The starting design is an 81-residue minibinder that lays its second and third helices across a loop-rich face of its target, a DUF1795 domain-containing protein from Actinomycetes. However plausible they look, the structures and binding effects described here are computed, not measured.

Target sequence: MTDPNVPETPWRQVEKPEYGYSVWVPSHWAERPPNLKNSPWETARFAEPDDRRHSVIVFRNPVFRSQTPLEHAESIRESLTSAGFAEFELTETTVASRPGARIDCVRRDAGRVWAVREYLVHTGEAVLCLGLGSAAPDEDDALFDELAARWEVTAA

Starting binder sequence: MTLKELFSYPQVQEEEAHYLKMKDEYLSMLNDLIEKIEATKSGEKREDLTEQFFSTAKEFKSFLKDFVRYLKDLKKKYEAQ

The two are predicted to dock like this:
């Protein structure tokens, strides 16, 4: 019955049924409280406990009934521009088995880069946004792909 | 087209109703933050609440801009018919 070895589970699921999603993150990452100073719509944050290289933030934003994910992404671009981000690419995509949008952008400061990839999907009541950040974007494309591929939206 | 004519369309009325609901939610959030700030002594906690207030106000401003943009889009849509 005993298992003397720690199970090799590279990913763990974090369920947020109150917000209508679940996210999978590397097992060693820690959940942190939402930073409401950044946005009132943050629901959760995830990052490595000893490293500021990565950030995952999930948002649940209000949406107009006629707004598409891509149209909402245009509004996010304006907000991110105000925060110093640039080099935007906005695309339509499929994420969490739904039509959605993807935003790619970067902020550069004193030779450092912070890259952001966000995925947006609509539910019947809101837009859910999976926000992925990295200080090493050239190395993290595959990690971001895996995070996005495992993101689940359970709201209708 | 005049704004009076634009708001005669049911789709525009529906978007306005949604905006008004969210406006009330934003104002409620801001009022709650004001009450918390006023009840909190000077210090880090009060500074954190103040930052939450301005972040929420910034999001409300963005939401209003989105509404204005969609009204302009709907106006263009109905003028093209």
């Amino acid at each position: 019955m005993t298992d003397p070895n720690v199970p090799e589970t590279p990913w763990r699921q974090v369920e947020k049924p109150e917000y209508g999603y679940s996210v999978w993150v590397p097992s060693h990452w820690a959940e942190r409280p939402p930073n409401l100073k950044n946005s009132p719509w943050e629901t959760a944050r995830f990052a490595e406990p000893d490293d500021r290289r990565h950030s995952v933030i999930v948002f649940r934003n209000p949406v107009f009934r006629s707004q598409t994910p891509l149209e909402h992404a245009e509004s996010i671009r304006e907000s991110l521009t105000s925060a110093g981000f640039a080099e935007f690419e906005l695309t339509e995509t499929t994420v969490a088995s739904r039509p959605g949008a993807r935003i790619d952008c970067v902020r550069r400061d004193a030779g450092r880069v912070w890259a952001v990839r966000e995925y947006l999907v609509h539910t019947g009541e809101a837009v859910l946004c999976l926000g992925l950040g990295s200080a090493a974007p050239d190395e993290d494309d595959a990690l971001f792909d895996e995070l996005a591929a495992r993101w689940e939206v359970t709201a209708a | 087209m005049t704004l009076k004519e634009l708001f005669s369309y049911p789709q525009v009325q529906e978007e306005e109703a949604h905006y008004l609901k969210m406006k009330d939610e934003y104002l409620s959030m801001l009022n709650d933050l004001i009450e918390k700030i006023e009840a909190t002594k000077s210090g880090e906690k009060r500074e954190d609440l103040t930052e939450q207030f301005f972040s929420t106000a910034k999001e409300f401003k963005s939401f209003l801009k989105d509404f204005v943009r969609y009204l302009k889009d709907l106006k263009k849509k109905y003028e093209a018919q």

The target's Phe64 sits among binder residues Glu15, His18, Phe63, Asp66, Phe67 and Tyr70. Further along, the binder's Met22, Tyr26 and Met29 cover target Trp41, while its Asp48 and Glu51 form salt bridges with target Lys37. Each round makes one mutation in the incumbent, the best design so far.

Round 1 tries E14N, and the verdict is much weaker predicted binding. Binder Glu14, on helix 2, only grazes target Arg65, yet the variant cannot be placed with confidence. Lost charge attraction may contribute, but so slight a contact hardly explains the result.

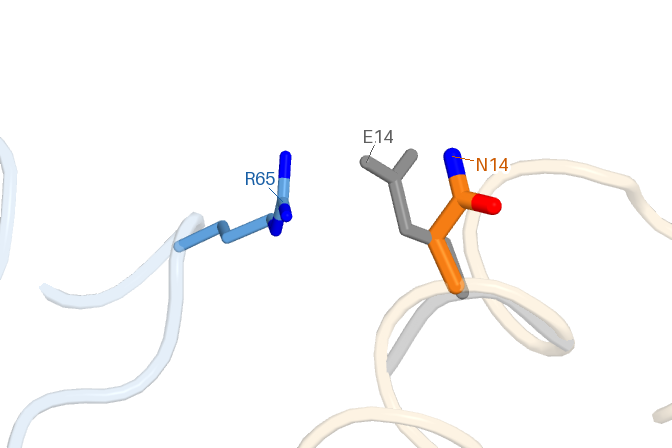
E14N overlaid on the earlier pose near target Arg65, with the old side chain gray, the new one orange and target residues blue. Dashes in these pictures mark polar contacts in a single prediction; the text follows the consensus of the predictions, so the two can differ.

Y70V, in round 2, is worth a look because it sharply impairs modelled binding. Binder Tyr70, on helix 3, rests against target Phe64, and with valine no reliable docking emerges. In this background, the shorter side chain may be unable to replace the ring's packing.

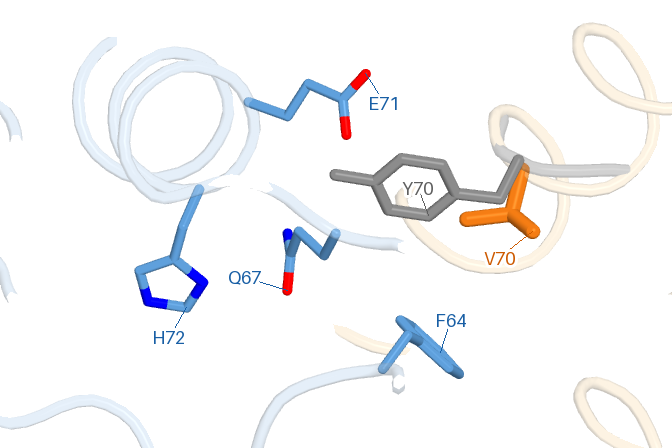
Y70V overlaid on the earlier pose, with target Phe64, Gln67, Glu71 and His72.

With Q52E in round 3, predicted binding goes far down. Binder Gln52, on helix 3, lies against target Leu36 and Lys37, while the variant's position is uncertain. An acid beside a lysine sounds attractive, but the binder's Asp48 and Glu51 already serve that lysine, so more negative charge may simply crowd them.

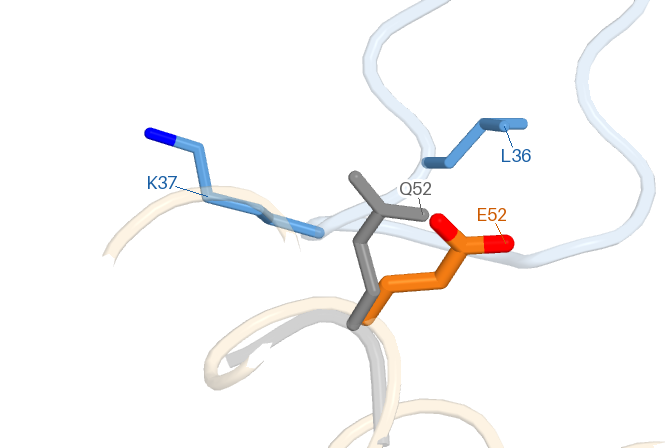
Q52E overlaid on the earlier pose, with target Leu36 and Lys37.

Round 4 brings S62Q, and the computed verdict is a far poorer binder. Binder Ser62, on helix 3, has no persistent partner, yet glutamine leaves the complex poorly defined. The longer side chain might not fit, though the contacts do not settle it.

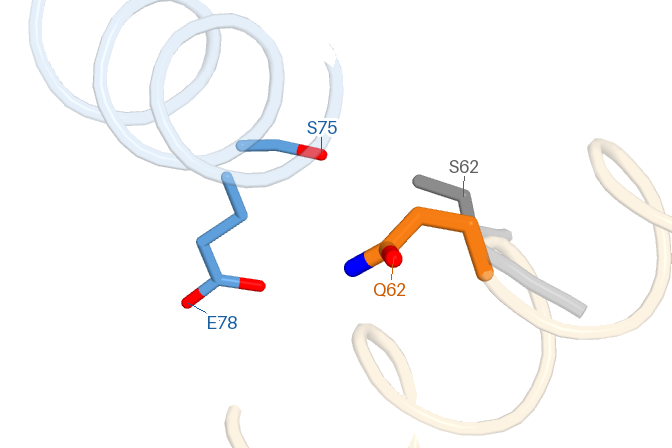
S62Q overlaid on the earlier pose, with target Ser75 and Glu78.

E35K, in round 5, deserves attention because it greatly improves predicted binding. Neither glutamate nor lysine at this helix 2 position keeps hold of the target. Elsewhere, binder His18 now meets target Glu125, binder Tyr19 meets target Phe64, and binder Ser55 hydrogen-bonds to the backbone of target Leu36. The effect looks indirect, perhaps a better charge match to an acidic target. This variant becomes the incumbent.

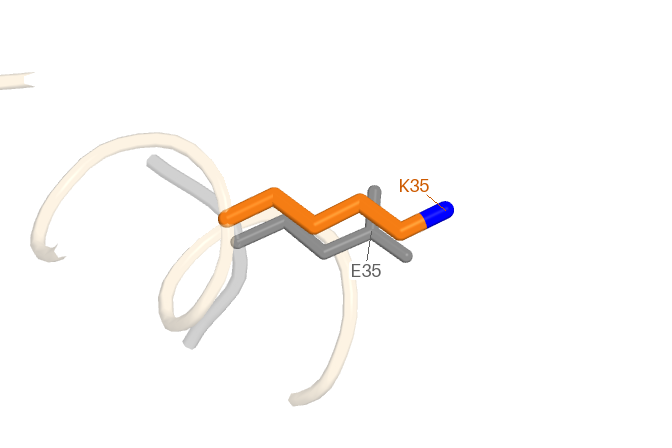
E35K on the binder, with no target residue near enough to draw.

On F63D, in round 6, expected binding drops steeply. Binder Phe63, on helix 3, nestles against target Pro62, Val63 and Phe64, and the aspartate variant finds no convincing placement. It probably both removes a nonpolar surface and puts a charge where water cannot easily reach it.

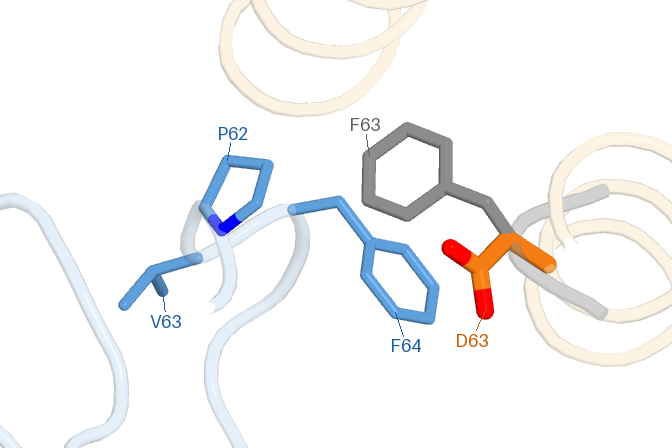
F63D, with target Pro62, Val63 and Phe64.

For M29N in round 7, the verdict is badly impaired binding in the model. Binder Met29, on helix 2, covers target Pro40 and Trp41; with asparagine, the binding mode is unresolved. A short, polar amide seems a poor substitute for flexible methionine against those rings.

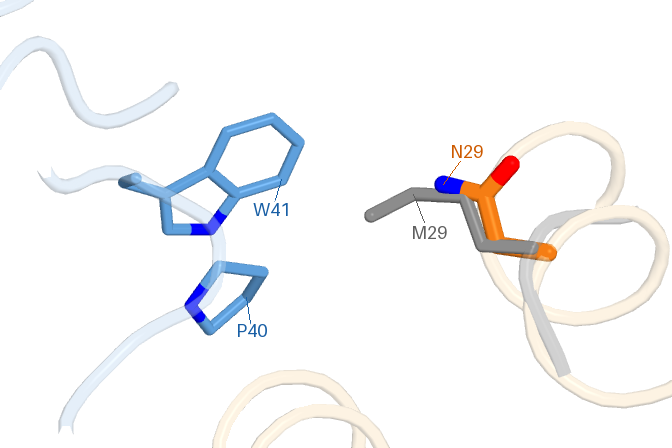
M29N overlaid on the earlier pose, with target Pro40 and Trp41.

F67I, in round 8, is instructive because it greatly weakens predicted binding. Isoleucine on helix 3 still touches target Phe64, as the phenylalanine does, and binder Asp66 gains a salt bridge to target Arg65. However, binder Glu15 loses its packing against target Phe64, and binder His18 loses both target Glu125 and its hydrogen bond to the target's Val63 backbone. Trading a flat ring for a branched side chain may shift this loop away from helix 2.

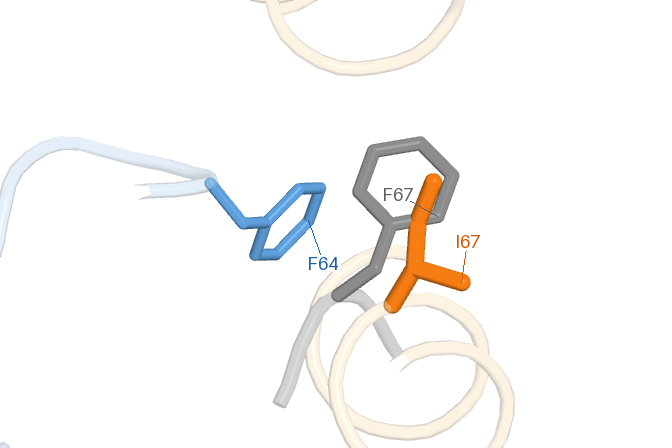
F67I, with target Phe64.

With D73K in round 9, modelled binding goes up. Binder Asp73, on helix 3, makes no lasting contact, whereas lysine forms a salt bridge with target Glu71 and a hydrogen bond to the target's Ser66 backbone. Both length and positive charge appear useful here. Binder Asp66 and Arg69 also gain hydrogen bonds to target Gln67 and Ser75, respectively. D73K joins E35K in the incumbent.

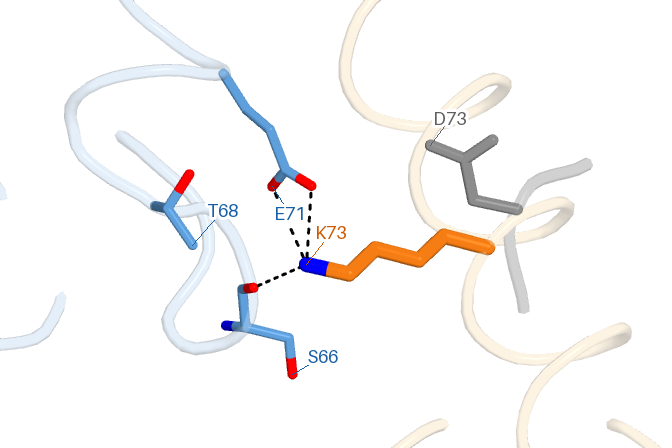
D73K, with target Ser66, Thr68 and Glu71.

Round 10 returns to Y70V, and the predicted verdict is an improved binder. In this incumbent, binder Tyr70 leans on target Gln67 instead of Phe64. Valine restores the contact with target Phe64, while binder Asp66 now packs against target Gln67. The same mutation fares very badly in round 2, so the two lysines acquired since may have altered the seating enough to favor a smaller residue. Y70V is carried forward.

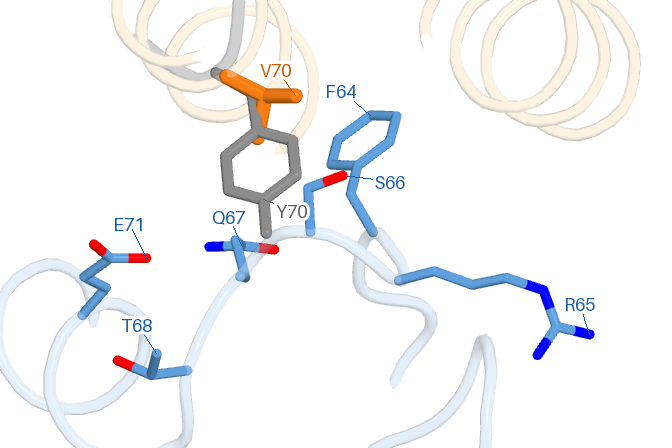
Y70V, with target Phe64, Arg65, Ser66, Gln67, Thr68 and Glu71.

E59S, in round 11, merits a look because it hardly moves computed binding. Binder Glu59, on helix 3, contacts target Pro40 and Trp41 and hydrogen-bonds to target Asn61. Serine keeps the proline contact and hydrogen-bonds to the tryptophan instead, apparently an even trade. The incumbent keeps its glutamate.

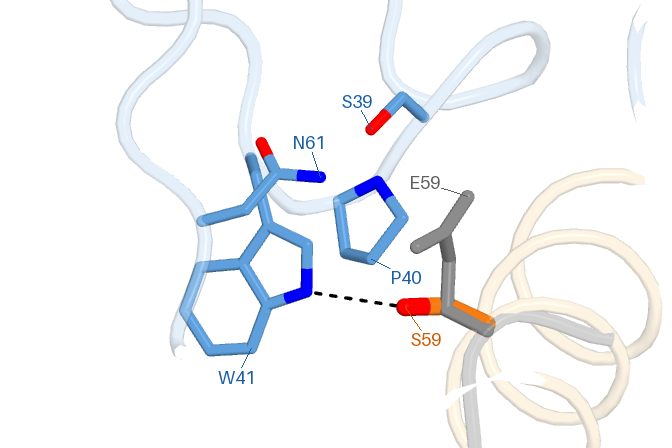
E59S, with target Ser39, Pro40, Trp41 and Asn61.

On V70T, in round 12, predicted binding falls a long way. Binder Val70 sits against target Phe64, and threonine yields no trustworthy arrangement. The two side chains are nearly the same shape, so the likely cost is a hydroxyl replacing a methyl beside the aromatic ring.

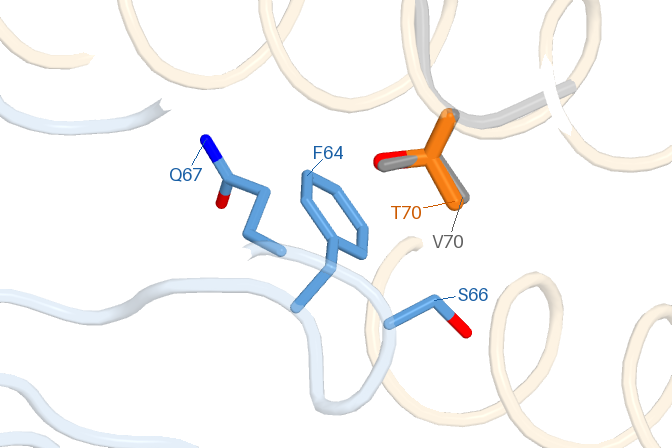
V70T overlaid on the earlier pose, with target Phe64, Ser66 and Gln67.

Round 13 tests F63I, and the verdict is weaker expected binding. Binder Phe63 spans target Pro62 and Phe64, but isoleucine reaches only the latter. Helix 2 contacts rearrange too: binder Met22 leaves target Trp41 for Val63 and Phe64, binder Glu25 picks up that tryptophan, and binder His18 and Met29 lose target Phe64 and Pro40, respectively. Nonpolar character alone seems insufficient without the ring's reach.

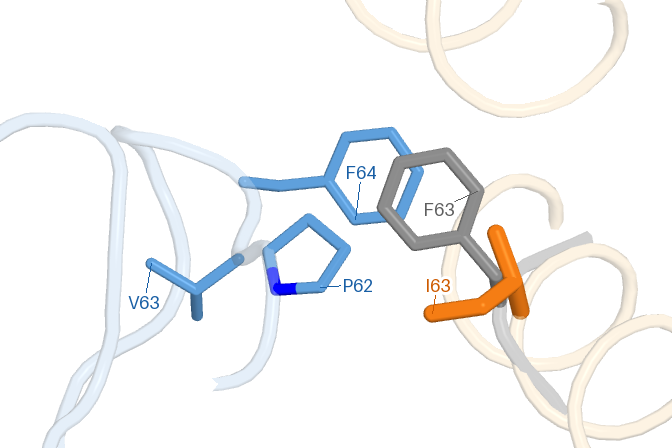
F63I, with target Pro62, Val63 and Phe64.

H18F, in round 14, is of interest because it leaves predicted binding about level. Binder His18, on helix 2, touches target Phe64 and Glu125 and hydrogen-bonds to that glutamate and the target's Val63 backbone. Phenylalanine gives up those bonds and spreads over target Pro62, Val63, Phe64 and Glu125, while binder Glu15 stops packing against target Arg65. Broader packing plausibly offsets the losses. The histidine stays.

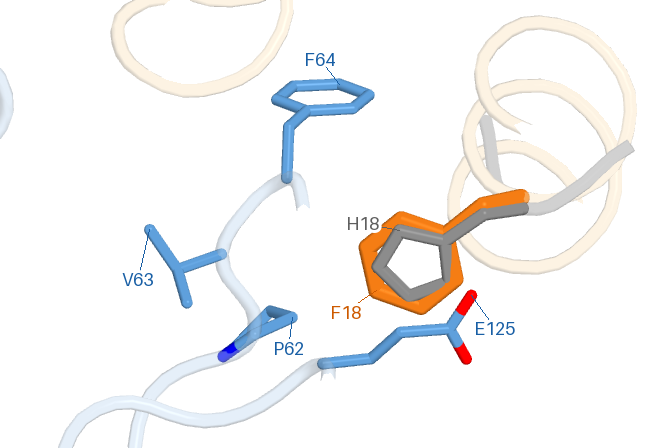
H18F, with target Pro62, Val63, Phe64 and Glu125.

With E15F in round 15, modelled binding plunges. Binder Glu15, on helix 2, lies along target Phe64 and Arg65, hydrogen-bonding to the target's backbone at Arg65 and Ser66 and to that serine's side chain. Phenylalanine cannot make these bonds, which is probably why the variant has no dependable fit.

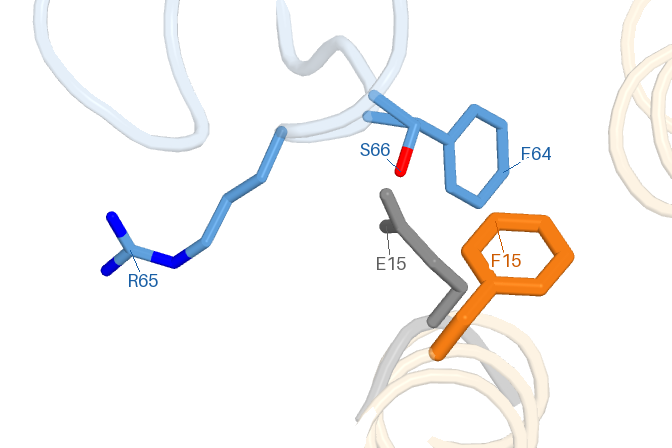
E15F overlaid on the earlier pose, with target Phe64, Arg65 and Ser66.

For S62T in round 16, the computed verdict is a roughly equivalent binder. Serine and threonine both just brush target Ser75, and binder Asp66 gains a hydrogen bond to target His72 without clear benefit. A small residue seems easier to accommodate than glutamine, although round 4 uses a different background. The incumbent is unchanged.

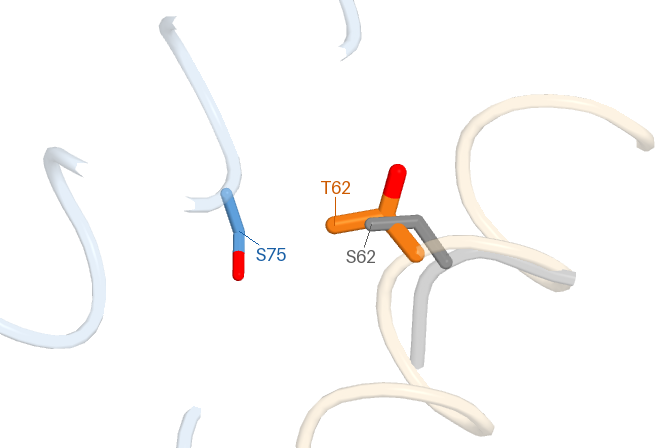
S62T, with target Ser75.

The best design overall is the round 10 variant, carrying E35K, Y70V and D73K. Its interface is confidently modelled, and it is predicted to bind far better than the start.

Final binder sequence: MTLKELFSYPQVQEEEAHYLKMKDEYLSMLNDLIKKIEATKSGEKREDLTEQFFSTAKEFKSFLKDFVRVLKKLKKKYEAQ

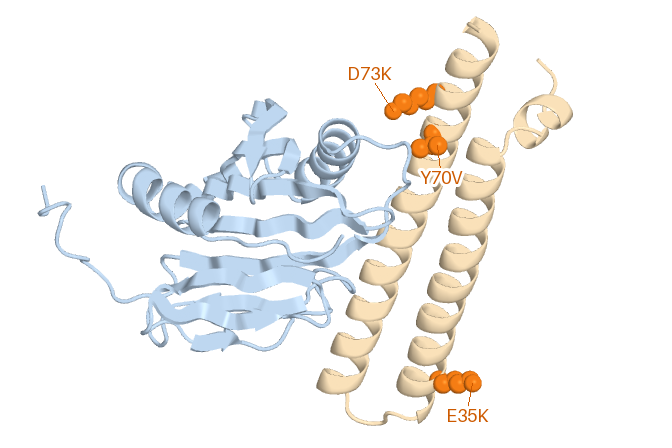
The final complex, with the target pale blue, the binder pale orange and the side chains changed by E35K, Y70V and D73K as orange spheres.

The predictions favor a binder that surrounds target Phe64 with nonpolar side chains: phenylalanine at binder positions 63 and 67, and valine at 70, though valine is favored only in the background containing Lys35 and Lys73. They also favor binder Glu15 holding the backbone of that target loop, Met29 covering target Pro40 and Trp41, and neutral Gln52 beside target Lys37. At the rim, binder Lys73 pairs with target Glu71, while binder Lys35 and Glu14 appear to matter with little or no direct contact.

There is some latitude on the binder for phenylalanine at 18, serine at 59 and threonine at 62. The predictions argue against polar replacements at 29, 63 and 70, isoleucine in place of the rings at 63 and 67, an acid at 52, a long side chain at 62, and an aromatic ring in place of the carboxylate at 15.